# Nanobody designs against an Alcaligenaceae helix-turn-helix protein

Target sequence: MAEKKKSPEKGAVAGRRTANSTPIFTGTRSPRHVRVLQALMVLRKLTREELDRVAGASNGPDVVRQLRGKGLAVPCNLLPRIDRDGRPCEVGEYSLTPADRRAIVGWLKRQMLVEAGS

Starting nanobody binder, numbered sequentially along the chain: EVQLVESGGGLVQPGGSLRLSCAASGYTISSRVNGWYRQAPGKGREFVAAIMSEVVLIYADSVKGRFTISRDNSKNTVYLQMNSLRAEDTAVYYCAAIRGDRFRNSYWGQGTQVTVSS

Predicted complex (target, then binder):
């Protein structure tokens, strides 16, 4: 089944009454997650094949699911393509929203301040 | 085992430049967030700069525009180019590999002294 889910409802998870509605990324210890986030920040978009290679796993969409559970949206858009046999197909393309990018930068800043405050 | 070894510190006049290097071993720097911190005599440790990717860079306000963090993944090395140095930049500079979760699990180098005086 193609990954058609958009991010979960953001207002229900990260959005306290602050009115800014920016979701809070709870962070990660996984090098796999970090590699995926780095690639999405640099390349803007990753196909399913690229995601698998970057994650270093056969199930890159599971990495995205884990990141969504941590407060990111990481939308997946279906793109029409021609497969190796010349037949039409659809492939998922993953990206970060502006809110995702803000949440990741916010997380990095918090981690840097915590490390400094020790 | 993870090791971070800083080098490039020294004595420099105000307005001068230095380039710090942080050679990493035991992990691949592209899989982590890397940072520079500093500690001046009698003060707490202070965040200086962090890099998640070549386009995701974070700086402390006090160094923005004067310092540039970068890395060379092929050499597994992180750099801090310090320009327009001021007496207040005098500190021991530490390289760190940040794990980016709620548990503090970062690795630190031994530090390299930077002294800015006339």

All structures and binding outcomes here were computed, and none was tested by experiment.

## S53R/I58L

With S53R/I58L in CDR2, binding was expected to decrease relative to the reference, the best design so far and here the starting sequence. Binder S53 had rested against target Q38, and I58 against target L108 and K109. The variant could not be placed reliably, so neither substitution could be singled out.

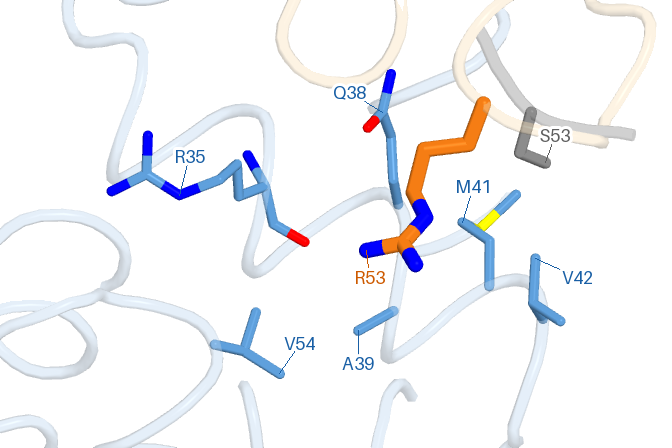
S53R on the earlier pose near target Q38, M41 and V42, with the old side chain gray, the new one orange and target residues blue. Here and below, any dashes link polar atoms that lie close in one sampled model; the discussion ignores those that don't recur across predictions.

## A50H/S53Y

Introduced into the reference, A50H/S53Y produced a predicted loss in binding. The small CDR2 residues A50 and S53 had touched target M112 and Q38, respectively. Rings may have crowded these sites, though the model gave no dependable pose to check.

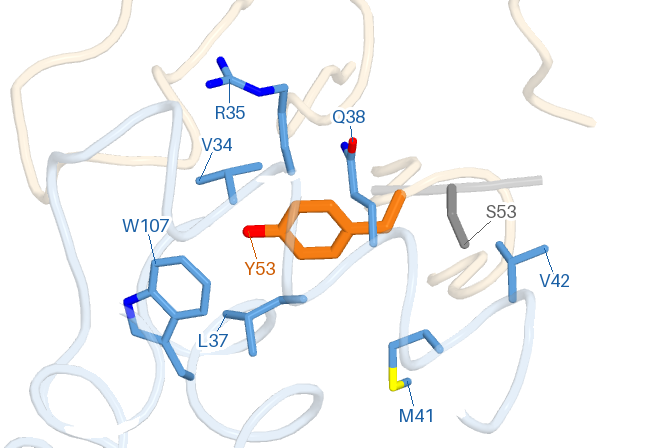
S53Y laid onto the earlier pose, near target Q38, M41 and V42.

## S31D/D101P

S31D/D101P made the binder bind no differently in the prediction. CDR1 residue 31 went from grazing target P31, V34 and Q38 to having no stable partner. In CDR3, proline removed the salt bridge from D101 to target R29, while binder V33 gained contact with target M112. The salt bridge appeared dispensable, and the reference stayed.

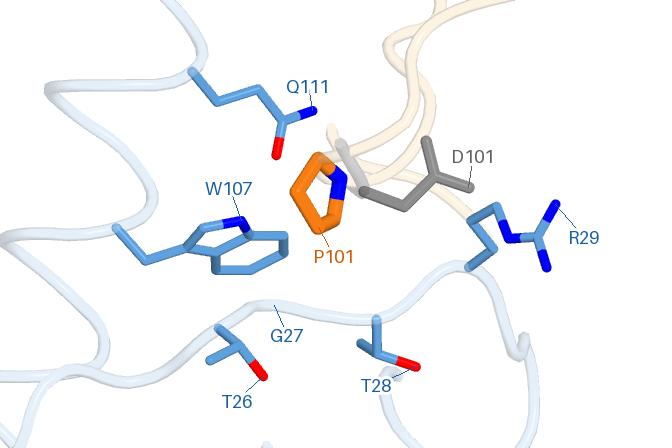
D101P beside target T28, R29, W107 and Q111.

## A50F/D101Y

The computed ranking placed A50F/D101Y below the reference, with no trustworthy pose. Since binder D101 had already been replaced without a net cost, the likelier problem was a bulky ring at position 50, where alanine had fitted against target M112.

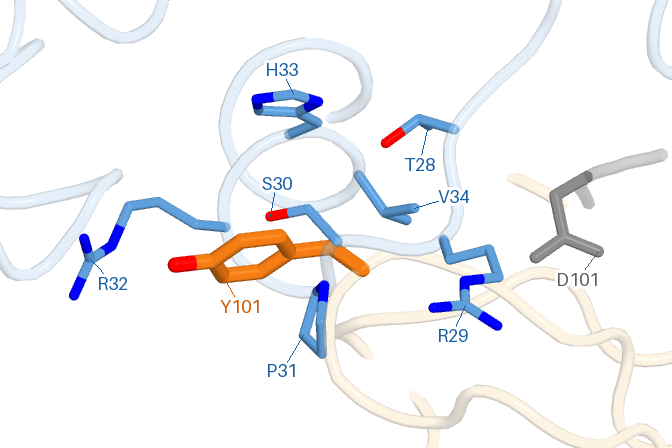
D101Y laid onto the earlier pose, near target T28, R29 and P31.

## R32Y/D101F

The R32Y/D101F variant was predicted to bind about as tightly as the reference and was not kept. CDR1 residue 32 lost its faint contact with target V34 and Q38. In a shifted pose, binder F101 left target R29 for V34, Q38, W107 and L108, and binder F103 reached target E115. These gains may have been offset by losing the backbone hydrogen bond from binder S30 to target Q38 and the contact of binder V33 with target L108.

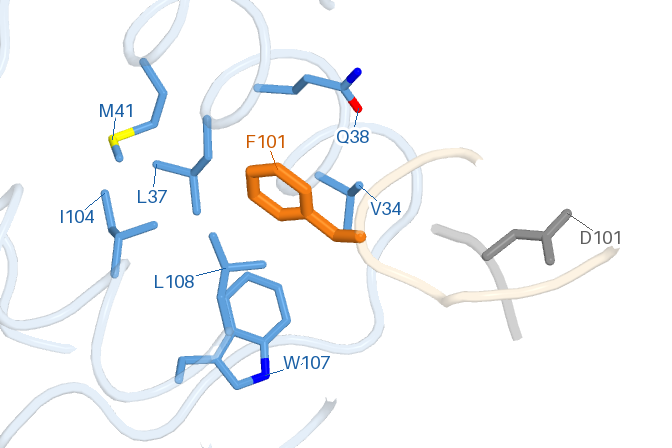
D101F near target V34, Q38, W107 and L108, with the old binder laid onto the new pose.

## M52L/I58V

The modelled effect of M52L/I58V was to weaken binding, and the pose became uncertain. Binder M52 had nestled among target L37, Q38, I104 and L108, its backbone hydrogen bonded to Q38, while I58 covered target L108 and K109. Shorter side chains may have underfilled this largely hydrophobic surface.

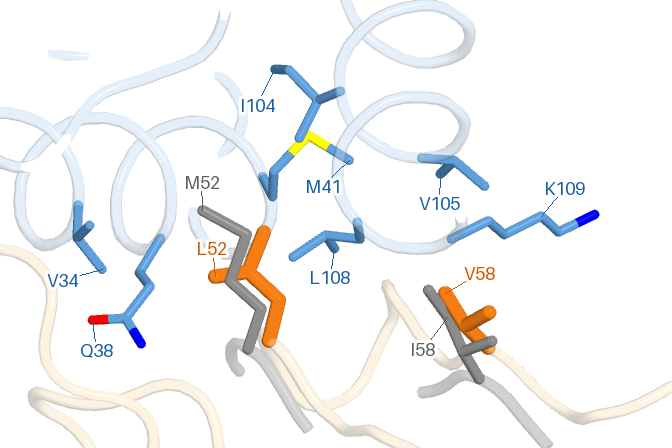
M52L and I58V near target Q38, I104, L108 and K109.

## S53Q/R102H

Once S53Q/R102H was included, binding was expected to fall, and no clear pose emerged. CDR3 residue R102 had lacked a lasting target contact, so suspicion fell on enlarging binder S53 beside target Q38.

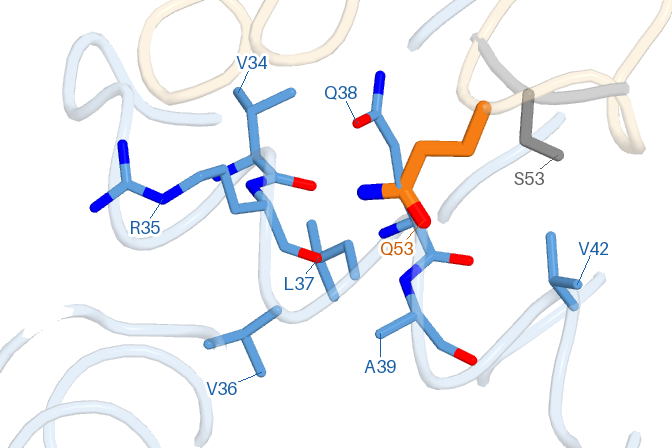
S53Q laid onto the earlier pose, near target R35, Q38 and V42.

## D101S/N105D

D101S/N105D in CDR3 brought a predicted loss in binding and left the placement unresolved. The bridge from binder D101 to target R29 had seemed expendable, and binder N105 had made no regular contact, so the contacts did not explain the result.

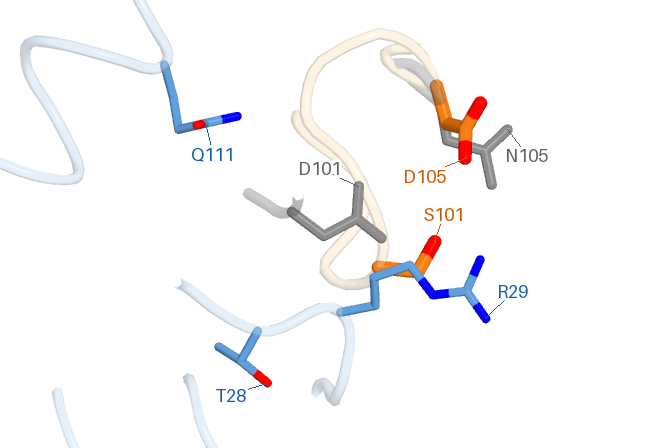
D101S and N105D laid onto the earlier pose, near target T28, R29 and Q111.

## V56A/N105S

V56A/N105S made the binder bind worse in the model, without a credible pose. Alanine shortened the CDR2 side chain that had met target M41. An indirect effect of replacing binder N105 on the shape of CDR3 was also possible.

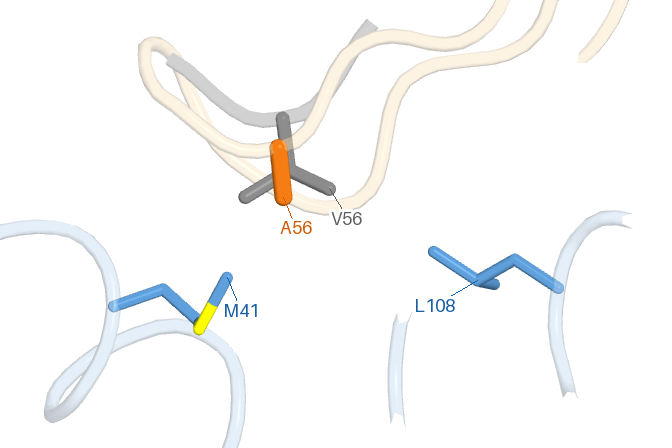
V56A near target M41 and L108.

## G100E/D101G

The prediction put G100E/D101G level with the reference, which was retained. Binder G100 had skimmed target T28, W107 and Q111; in a shifted pose, E100 only brushed target Q38. Binder G101 traded the bridge to target R29 for a backbone hydrogen bond to Q38. Binder M52, I58 and Y59 gained contacts with target M41, V105 and K109, respectively, but binder S30, V33 and Y37 lost theirs with Q38, L108 and E115, suggesting an even exchange.

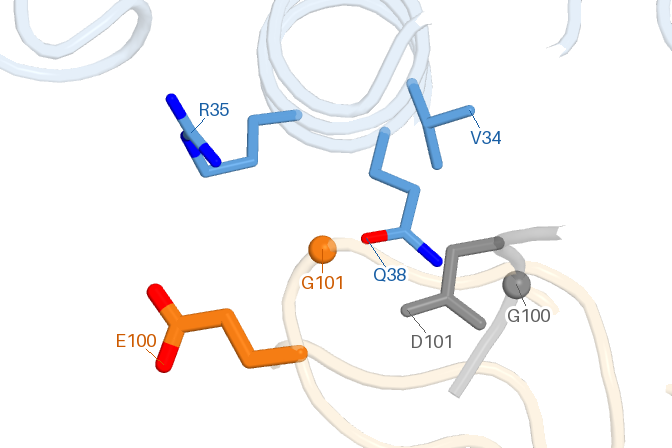
G100E and D101G near target V34, R35 and Q38, with the old binder laid onto the new pose.

## S31Y/D101E

The S31Y/D101E variant was expected to bind about as tightly as the reference and was set aside. Binder Y31 reached target R35, where serine had made only glancing contacts nearby. Binder E101 kept the negative charge but lay against target T28 instead of pairing with R29.

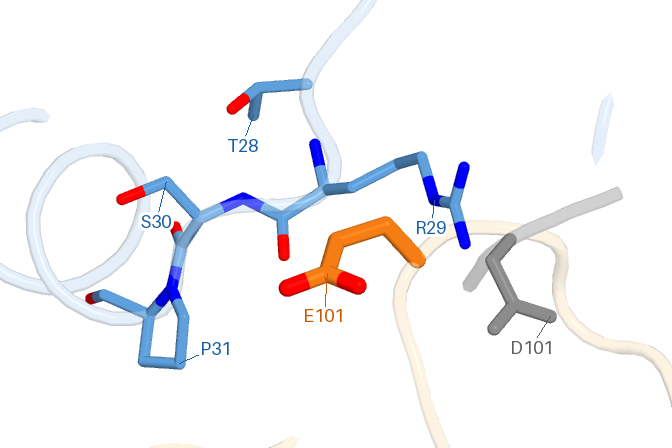
D101E near target T28 and R29, with the old binder laid onto the new pose.

## S53V/N105Y

The computed effect of S53V/N105Y was weaker binding, with no settled pose. Branched valine may have fitted poorly where binder S53 met target Q38. However, every design altering binder N105 had also lost its pose, so the cause remained ambiguous.

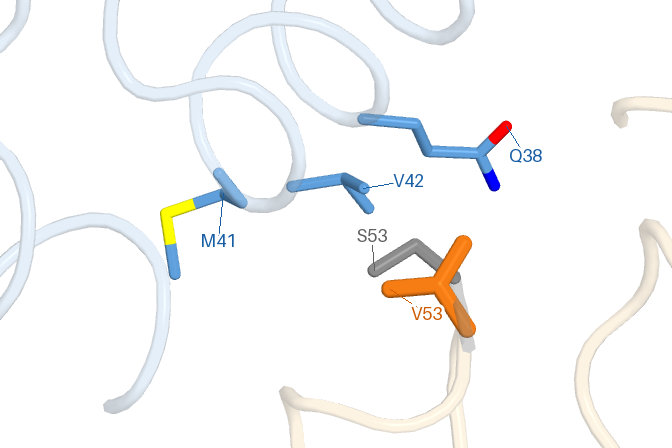
S53V beside target Q38, M41 and V42.

## V33I/G100Y

With V33I/G100Y, binding was expected to increase, and this design became the reference. The pose shifted, and CDR1 residue 33 moved from target L108 to M112. Where glycine had offered no side chain, binder Y100 lay against target V34 and Q38 and hydrogen bonded to Q38. Binder D61 also formed a salt bridge with target K109. Together these apparently outweighed the lost backbone hydrogen bonds from binder S30 and M52 to Q38.

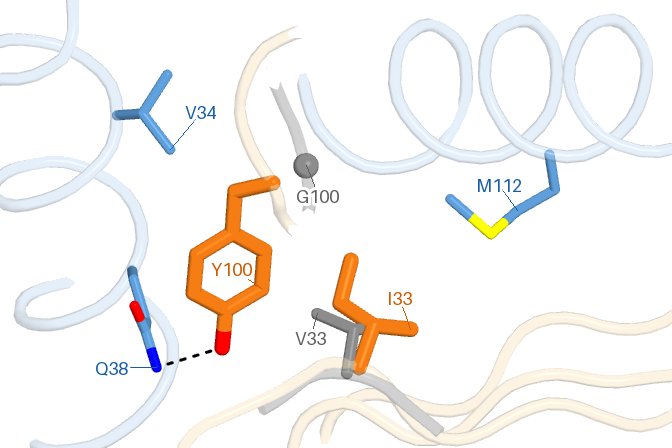
V33I and G100Y near target V34, Q38 and M112, with the old binder laid onto the new pose.

## M52L/F103P

Introduced into the new reference, M52L/F103P produced a predicted loss in binding. Binder L52 did not maintain methionine's contacts with target Q38 and L108, and binder Y100 lost its hydrogen bond to Q38. CDR3 residue 103, previously without a stable partner, merely grazed target E115. Both designs containing M52L had fared worse, suggesting that methionine's reach and flexibility mattered.

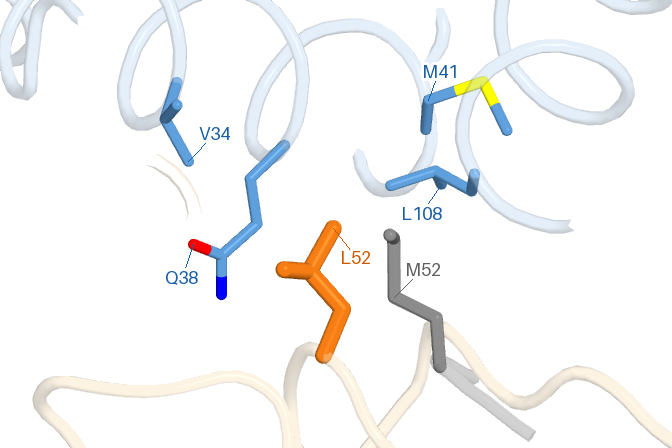
M52L near target V34, Q38, M41 and L108.

## V56I/S106T

V56I/S106T left predicted binding about the same and was not carried forward. Both substitutions preserved their roles: binder I56 still met target M41, and T106 in CDR3 still hydrogen bonded to target E115. Binder F103 gained target W107 and L108, while framework W108 lost target E115.

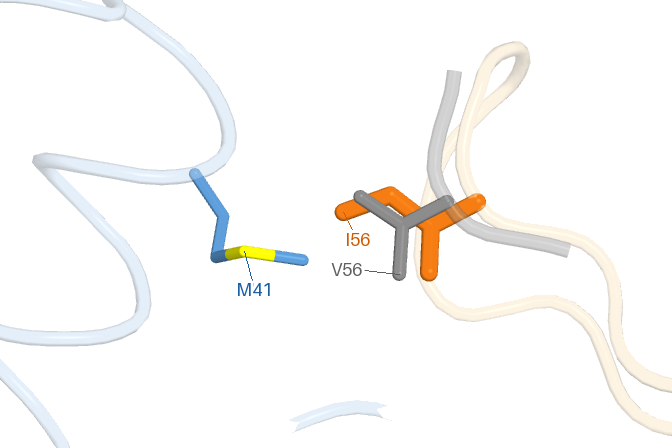
V56I beside target M41.

## Y100L/F103P

The model placed Y100L/F103P far above the reference, which it replaced. Binder L100 gave up tyrosine's hydrogen bond to target Q38 and settled among target V34, W107, L108 and Q111, a mostly nonpolar patch suited to leucine. Binder P103 now met target R29 and may have stiffened CDR3. Binder M52, D101 and R104 gained target M41, P31 and V114, respectively, while the salt bridge from binder D61 to target K109 disappeared. F103P had also appeared in a weaker design, so leucine or the combination was the likelier source of the gain.

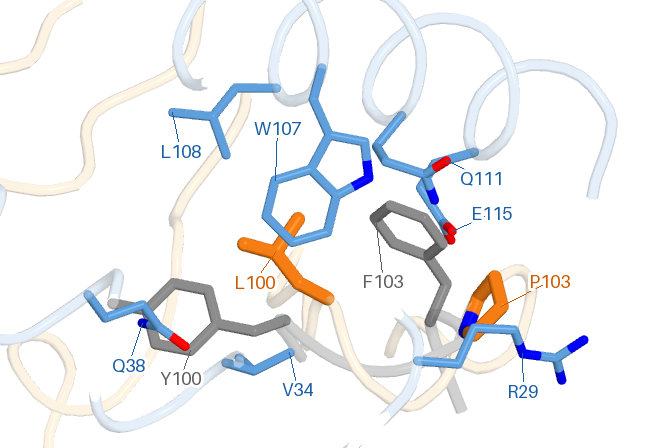
Y100L and F103P near target R29, V34, W107, L108 and Q111.

## D101S/R102A

The D101S/R102A variant was predicted to bind far less tightly than the reference. Little changed locally: binder S101 still touched target P31, and A102 lost only a marginal contact with target E115. However, binder R104 lost target V114 and its backbone hydrogen bond to E115, and binder M52 lost target M41. The charged pair may have supported the CDR3 conformation.

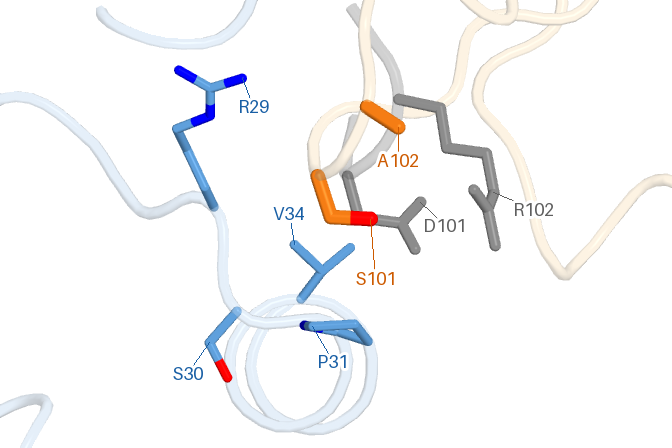
D101S and R102A near target R29, P31 and V34.

## D101E/S106R

The modelled effect of D101E/S106R was to weaken binding. Binder residue 101 moved from target P31 to V34. Despite its complementary charge, binder R106 only skirted target E115 and its neighbors, forfeiting serine's hydrogen bond. Binder Y37 and I98 also lost E115, and P103 lost target R29. Arginine was probably too long for this site.

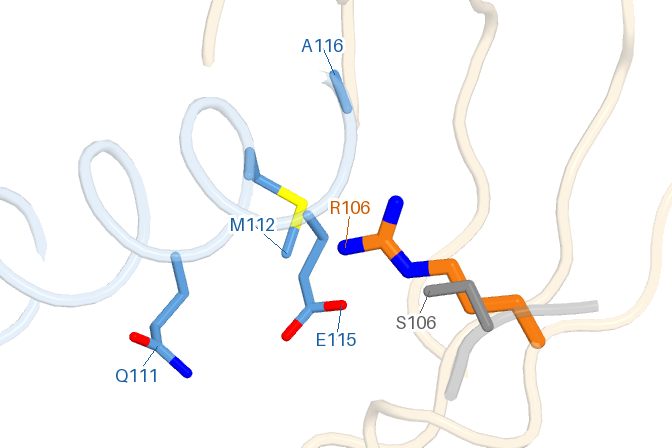
S106R near target Q111, M112, E115 and A116.

## V55D/I58F

Once V55D/I58F was included, binding was expected to increase, and the design became the reference. CDR2 residue 55 gave up a slight contact with target M41. Binder F58 kept target L108 and K109 and extended to M112, plausibly because its ring covered more of the helix. Binder S31 and S106 gained backbone hydrogen bonds to target Q38 and E115, respectively, while binder I98 lost M112. F58 was the more evident contributor, though it was never tried alone.

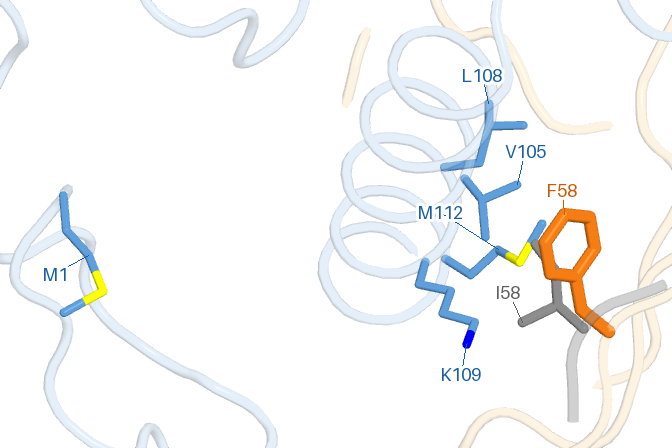
I58F near target V105, L108, K109 and M112.

## The final design and what the predictions favored

The best design carried V33I/V55D/I58F/G100L/F103P. It ranked far above the start in predicted binding, with a confidently modelled interface.

Final sequence: EVQLVESGGGLVQPGGSLRLSCAASGYTISSRINGWYRQAPGKGREFVAAIMSEDVLFYADSVKGRFTISRDNSKNTVYLQMNSLRAEDTAVYYCAAIRLDRPRNSYWGQGTQVTVSS

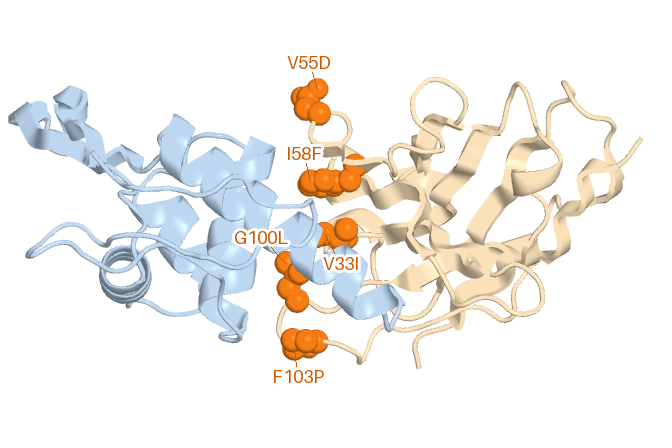
The final complex, with the target pale blue, the binder pale orange and side chains that differ from the start as orange spheres.

The predictions favored hydrophobic coverage of two helical stretches of the target. Binder I33, F47, A50 and F58 gathered around target M112, flexible M52 spanned target Q38, M41, V42 and L108, and L100 filled the patch between target V34 and W107. Polar contacts flanked this core: the backbones of binder S30 and S31 bonded to target Q38, binder Y37 to the backbone of target M112, and the R104 backbone and a small hydroxyl residue at 106 to target E115. Binder D101 and P103 met target P31 and R29, although the original salt bridge to R29 appeared unnecessary.

Because substitutions always came in pairs, the cautions remained inferences. The predictions disfavored enlarging binder A50 or S53, shortening M52 or V56, placing arginine at 106, replacing N105, and removing the D101 and R102 charges together once L100 and P103 were in place.